User: The target is an HPr family phosphocarrier protein from a Poribacteria bacterium.

Target sequence: MVAKKNIIVSMRIDVKKANRIADVAKGFESKISLQKELMKANAKSIMGVIMLVADEGDELEIIADGVDSDAAIKTLENLISG

Starting nanobody, numbered sequentially: EVKLVESGGGLVQPGGSLRLSCAASGFTVSSNLMGWYRQTPGKQRDLVADILPNGGIRYGDSVKGRFTISRDNTKNTVYLQMNSLKPEDTAVYYCARLDVTDDSVVYYWGQGTQVTVSS

Backbone model:
């Protein structure tokens, strides 16, 4: 089951934040992507998230496909936008 | 052998400028995530700036607009241009190469160079 949500980055995603995002994402069964403009990254990959070069105010789309997709989106939204 | 050598630190008055250099050997700086970090006694190393293989750059909030990271691929060197220096910029500055995988981050550090901003 695919769920999608557009969010706004509240704080720059540096290496430390990317590591935490990937750790949290790995706790879900869903396949999770973060998309910024034309760049799409596996949310469970530290390097993938880093390469987005996401800063405060940037728009990201969270895309989750799996049984826990709604929970994954909610949790990642709180982490990235909260 | 991965080796990083920082230089360019020193004592400078508030409002002054310094340029730090990080000469790398054993790998190509343009193909790696490279960064500058700084540390004051008793605290963790904080991101100052990093530069990604694709050219993406990030700055710490306290240095944004004052510092500029760059690289010279022909010299295999990463730079940090520090302008409008403040006493709170006083720290040991470290060059880093970050080996990032899906599951881990491994840091390779230089020896550090001291920057002191004082009247």

Every structure and binding outcome discussed here is computed, not measured.

What do p.Ile57Thr in the binder's CDR2 and p.Val105Ala in its CDR3 do?

Expert: Predicted affinity is lower. Both mutations trim hydrophobic side chains, but neither this mutant nor the starting nanobody docks reliably, so contacts cannot explain the result. The starting design remains the reference.

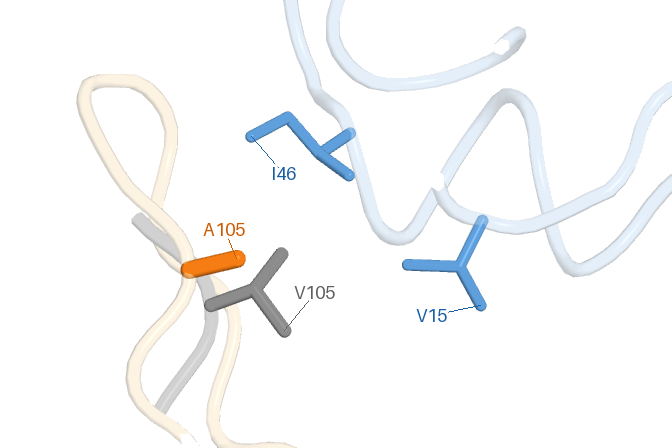
Binder mutation p.Val105Ala with target Val15 and Ile46, showing the old side chain in gray, the new in orange and target residues in blue. Throughout, dashed lines are the polar contacts of just the one model drawn; the text goes by what most predictions agree on, which may be fewer bonds.

User: What about p.Leu52Trp with p.Asp103Glu?

Expert: The pair is expected to hurt. It adds a bulky ring to CDR2 and lengthens an acidic side chain in CDR3, and the binding mode stays uncertain. Neither mutation is kept.

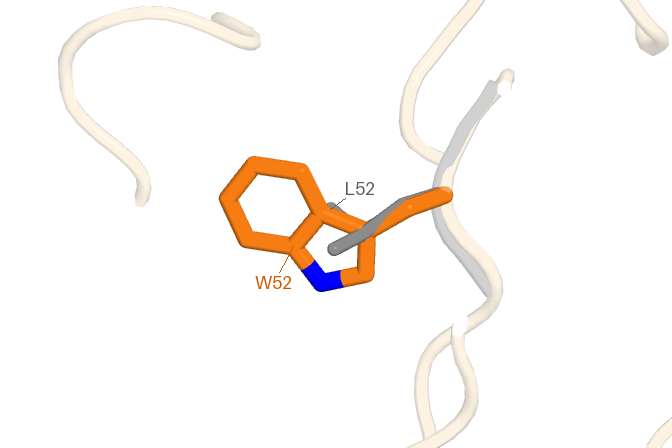
Binder mutation p.Leu52Trp, with the old binder superimposed on the new pose and no target residue near enough to draw.

User: And p.Leu52Trp with p.Thr101Val and p.Asp102Ser?

Expert: This mutant is predicted to destabilize the complex, so the reference stands. Besides the added tryptophan, CDR3 loses a hydroxyl at 101 and a charge at 102, but there is no trustworthy pose to interpret.

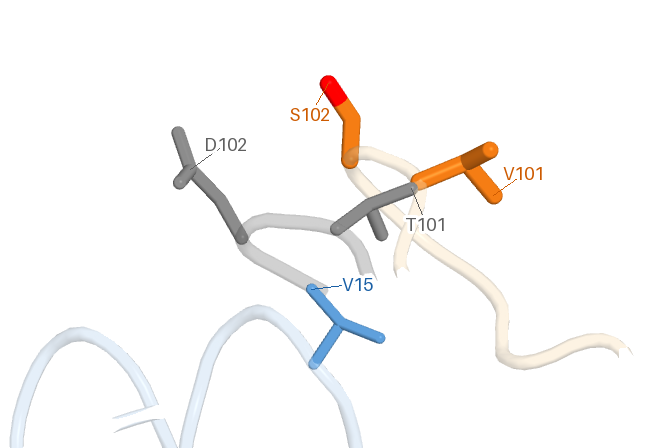
Binder mutations p.Asp102Ser and p.Thr101Val with target Val15, the old binder superimposed on the new pose.

User: How do p.Asp50Ile, p.Asp102Thr and p.Ser104Phe fare?

Expert: They lower predicted affinity and are dropped. Removing acidic groups and adding hydrophobic bulk at these CDR2 and CDR3 positions still leaves the nanobody's placement unresolved.

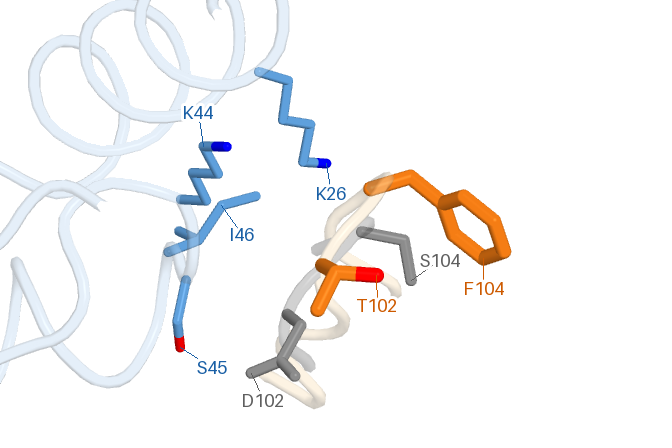
Binder mutations p.Asp102Thr and p.Ser104Phe with target Lys26, Lys44, Ser45 and Ile46.

User: What happens with p.Arg58Ile, p.Leu98Ile and p.Val105Ala?

Expert: Predicted affinity is much higher, and this mutant becomes the reference. A well-defined pose emerges: Ile58 in CDR2 rests against target Arg12 and Asp14, while in CDR3, Ile98 meets target Val15 and Ala105 grazes target Val15 and Ile46. Removing a positive charge beside target Arg12 may relieve repulsion, though no mutation can be credited alone.

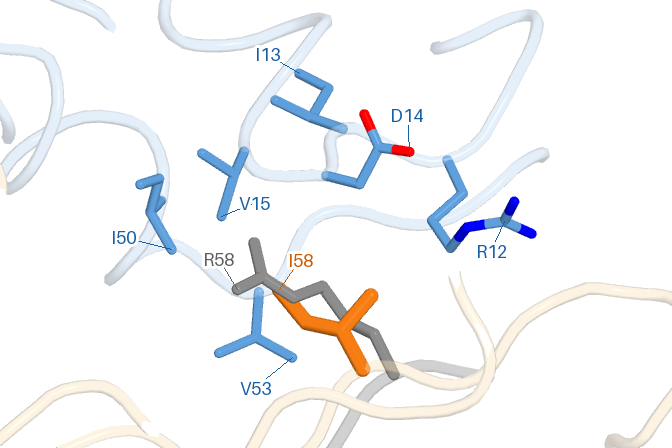
Binder mutation p.Arg58Ile with target Arg12, Ile13, Asp14, Val15, Ile50 and Val53.

User: What do p.Asn54Ile and p.Thr101Arg do?

Expert: They are expected to hurt badly and are discarded. Before and after, CDR2 position 54 lies against target Met51 and CDR3 position 101 brushes target Ile46, so the contacts do not explain the drop.

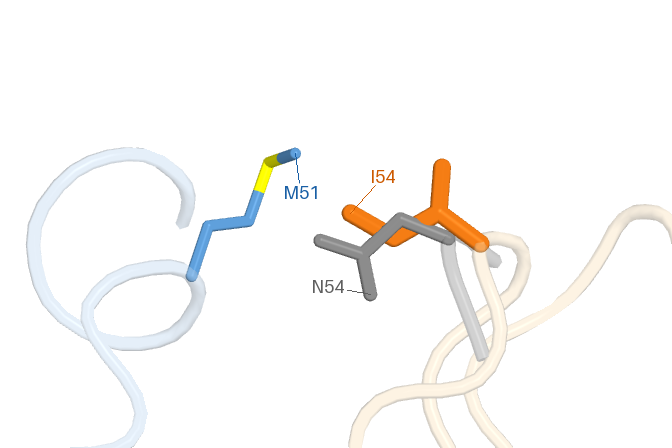
Binder mutation p.Asn54Ile with target Met51.

User: How about p.Leu33Val and p.Gly56Ala?

Expert: Together they are predicted to stabilize the complex, and both join the reference. In CDR1, Leu33 contacts target Val15, Met47 and Ile50, whereas valine only skims Val15. CDR2 position 56 stays marginally in touch with target Val53.

Elsewhere, binder Ile58 trades target Asp14 for Ile50, Thr101 gains a backbone-to-backbone hydrogen bond with target Met47, and Asp102 switches its hydrogen bonding from target Lys26 to Ser45. A smaller residue 33 may let the neighboring loops settle differently.

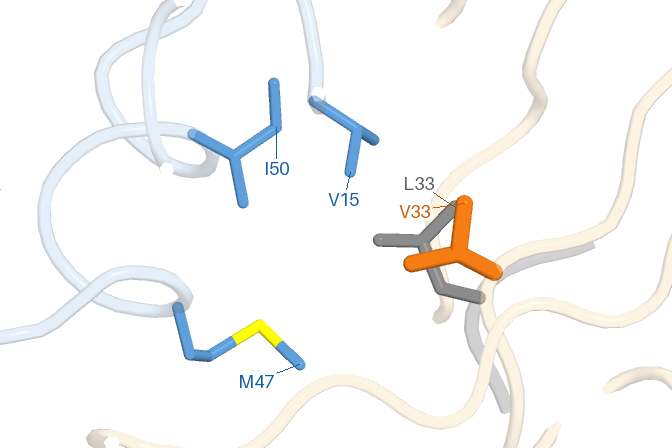
Binder mutation p.Leu33Val with target Val15, Met47 and Ile50.

User: And p.Ile57Thr with p.Asp102Gly?

Expert: This pair is expected to help, giving a new reference. Binder position 57 grazes target Val53 either way. Gly102 gives up the aspartate's hydrogen bonds to target Ser45 and Ile46, only lightly touching Lys26 and Ile46.

The backbone bond with target Met47 moves from binder Thr101 to Val100, and the backbones of Asp103 and Ala105 gain hydrogen bonds to target Lys26 and Asn19, respectively. Binder Leu47 loses its packing against target Arg12. Glycine's flexibility may let CDR3 fit better, but its effect is not isolated.

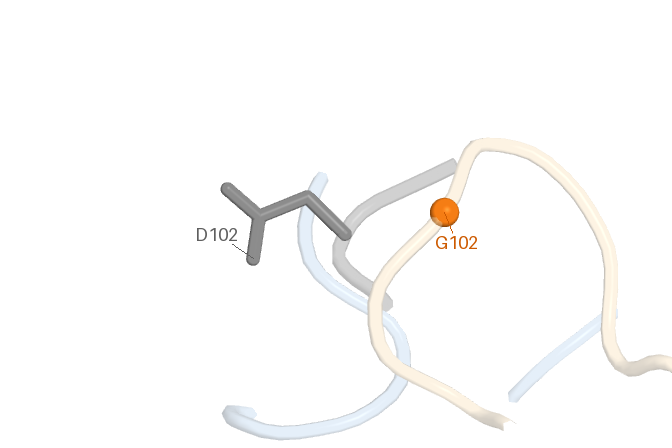
Binder mutation p.Asp102Gly, with the old binder superimposed on the new pose and no target residue near enough to draw.

User: What comes of p.Ile58Lys and p.Tyr107Leu?

Expert: Predicted affinity is far lower, and the pose becomes unreliable. In the reference, which stays, Ile58 nestles against target Arg12 and Ile50, while Tyr107 in CDR3 skims target Val15 and Lys16. Lysine plausibly suits neither the positive arginine nor the nonpolar isoleucine, although losing the tyrosine could also matter.

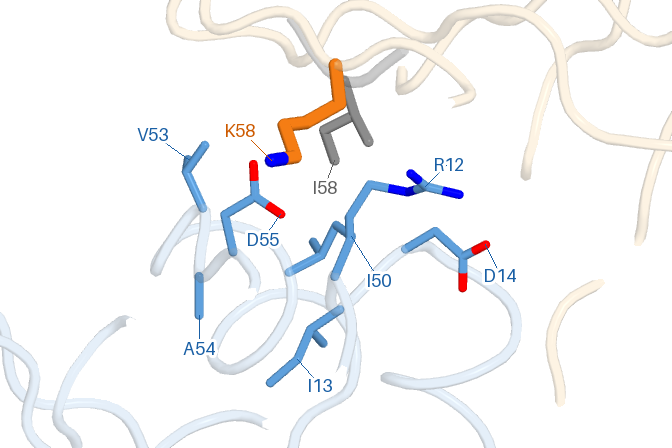
Binder mutation p.Ile58Lys, overlaid on the reference pose, with target residues including Arg12, Asp14, Ile50 and Asp55.

User: What about p.Ile58Glu and p.Tyr107Asn?

Expert: They are predicted to destabilize the complex severely and are not kept. Glutamate could in principle pair with target Arg12, yet no dependable pose results. Position 58 may need hydrophobic packing more than either charge, but both of these mutants also replace Tyr107.

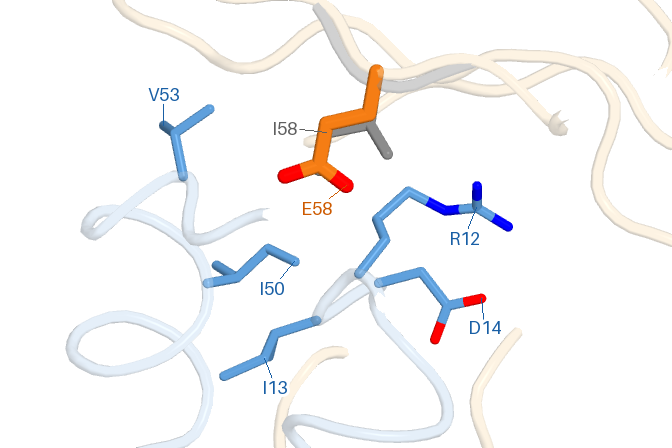
Binder mutation p.Ile58Glu, overlaid on the reference pose, with target Arg12, Ile13, Asp14, Ile50 and Val53.

User: How do p.Leu52Phe and p.Asp103Phe fare?

Expert: Predicted affinity falls sharply, leaving the reference unchanged. There, binder Leu52 sits against target Ile50 and Met51, and Asp103 forms a salt bridge with target Lys26. The mutant cannot be placed with confidence. Phenylalanine cannot make that salt bridge, and a rigid ring at 52 may crowd the target helix.

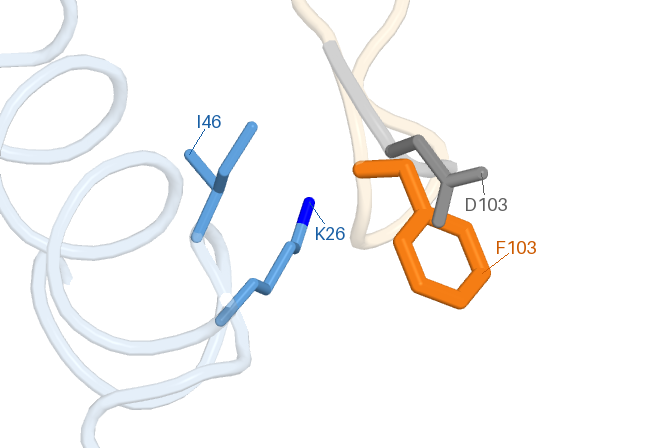
Binder mutation p.Asp103Phe with target Lys26 and Ile46.

User: What do p.Leu52Ile, p.Thr57Ala and p.Gly102Asp do?

Expert: They are expected to hurt, so none carries forward. Binder Ile52 still meets target Ile50 and Met51, and Ala57 still brushes target Val53. Asp102 hydrogen-bonds to target Ser45 and Lys26, and Val100 gains contact with target Ile50.

However, binder Ile58 loses its packing against Ile50, and Val100 and Asp103 lose their backbone bonds to target Met47 and Lys26. This fits the idea that Gly102 permits a better CDR3 arrangement, without proving it.

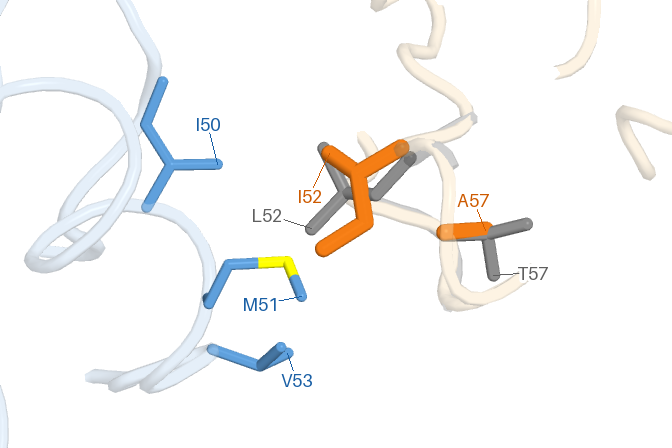
Binder mutations p.Leu52Ile and p.Thr57Ala with target Ile50, Met51 and Val53.

User: And p.Leu52Trp with p.Ile58Asn?

Expert: This mutant has much lower predicted affinity and no reliable pose, so the reference holds. Both original side chains lean on target Ile50. Tryptophan may be too large for that hydrophobic patch and asparagine too polar, though their effects cannot be separated.

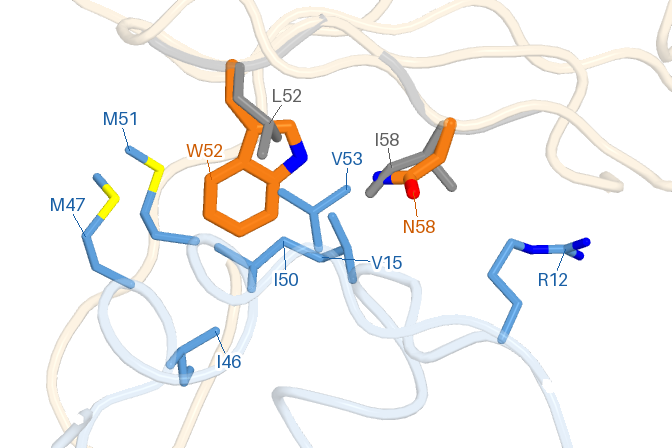
Binder mutations p.Leu52Trp and p.Ile58Asn, overlaid on the reference pose, with target residues including Arg12, Ile50 and Met51.

User: What happens with p.Ile58Arg and p.Ala105Val?

Expert: Restoring these starting residues is predicted to destabilize the complex greatly, and neither is kept. Binder Arg58 hydrogen-bonds to the backbone of target Ile13 instead of packing against Arg12 and Ile50. Val105 contacts target Val15, Asn19 and Ile46 but lacks alanine's backbone bond to Asn19.

Binder Val100 gains contact with target Ile50 but loses its bond to Met47. The salt bridges from framework Asp61 and Lys64 to target Arg12 and Asp55 also disappear. The added packing apparently cannot offset these losses.

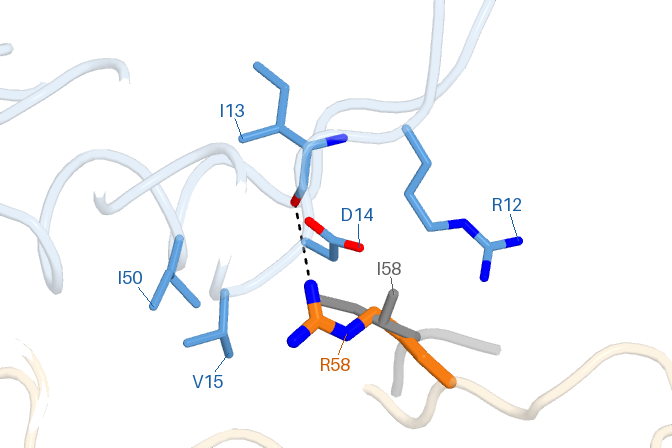
Binder mutation p.Ile58Arg with target Arg12, Ile13, Asp14, Val15 and Ile50.

User: How about p.Val100Trp and p.Tyr107Phe?

Expert: They are expected to hurt substantially, so the reference stays. Its Val100 fits against target Ile46 and Met47 and bonds to the Met47 backbone, whereas the mutant's placement is uncertain. Tryptophan may block that close approach. Position 107, at the fringe near target Val15 and Lys16, loses only a hydroxyl but could contribute.

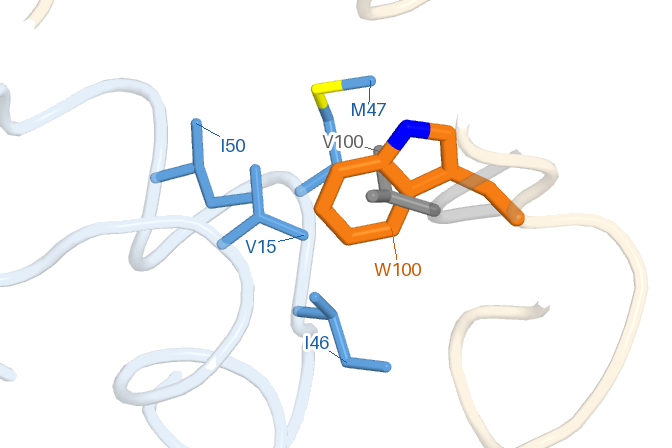
Binder mutation p.Val100Trp with target Val15, Ile46, Met47 and Ile50.

User: What do p.Ile98Tyr and p.Ala105Asn do?

Expert: Predicted affinity is far lower, no convincing pose remains, and both are rejected. In the reference, Ile98 contacts target Val15, while Ala105 sits against target Asn19 and bonds to it through the backbone. Larger, more polar side chains may not fit against this helix.

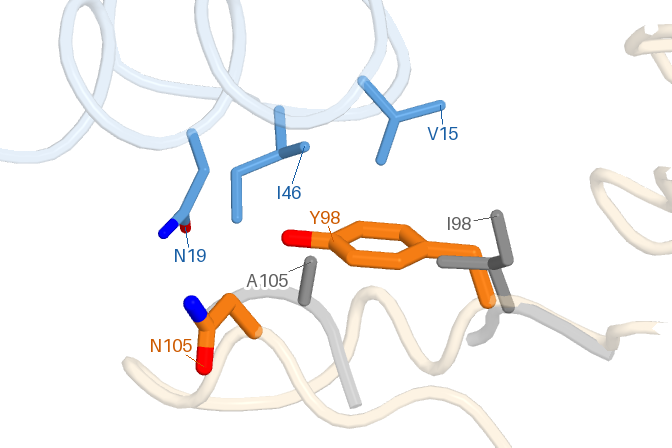
Binder mutations p.Ile98Tyr and p.Ala105Asn with target Val15, Asn19 and Ile46.

User: Which design is best overall, and what does this target want from a binder?

Expert: The best carries p.Leu33Val, p.Gly56Ala, p.Ile57Thr, p.Arg58Ile, p.Leu98Ile, p.Asp102Gly and p.Val105Ala. It has a confidently modelled interface and much higher predicted affinity than the starting nanobody.

Final sequence: EVKLVESGGGLVQPGGSLRLSCAASGFTVSSNVMGWYRQTPGKQRDLVADILPNGATIYGDSVKGRFTISRDNTKNTVYLQMNSLKPEDTAVYYCARIDVTGDSAVYYWGQGTQVTVSS

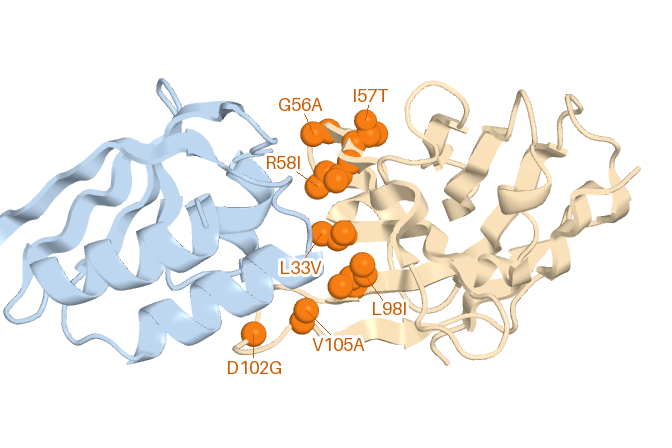
The whole final complex, with the target pale blue, the binder pale orange and side chains that differ from the start as orange spheres.

The predictions favor moderately sized aliphatic side chains at the center of the interface: binder Leu52 against target Ile50 and Met51, Ile58 against target Arg12 and Ile50, Ile98 against target Val15, and Val100 against target Ile46 and Met47. Binder Asn54 adds contact with target Met51.

Around this core, they favor salt bridges from binder Asp61, Lys64 and Asp103 to target Arg12, Asp55 and Lys26, respectively, although Lys64 also lies near the like-charged Arg12. The backbones of binder Tyr59, Val100, Asp103 and Ala105 hydrogen-bond to target Arg12, Met47, Lys26 and Asn19, a fit that smaller residues at binder positions 33, 102 and 105 may assist.

The predictions argue against aromatics at binder positions 52, 98, 100 and 103, charged or polar residues at 58, larger residues at 105, and combining Ile54 with Arg101. Because every mutant combines mutations, each single-position preference remains an inference.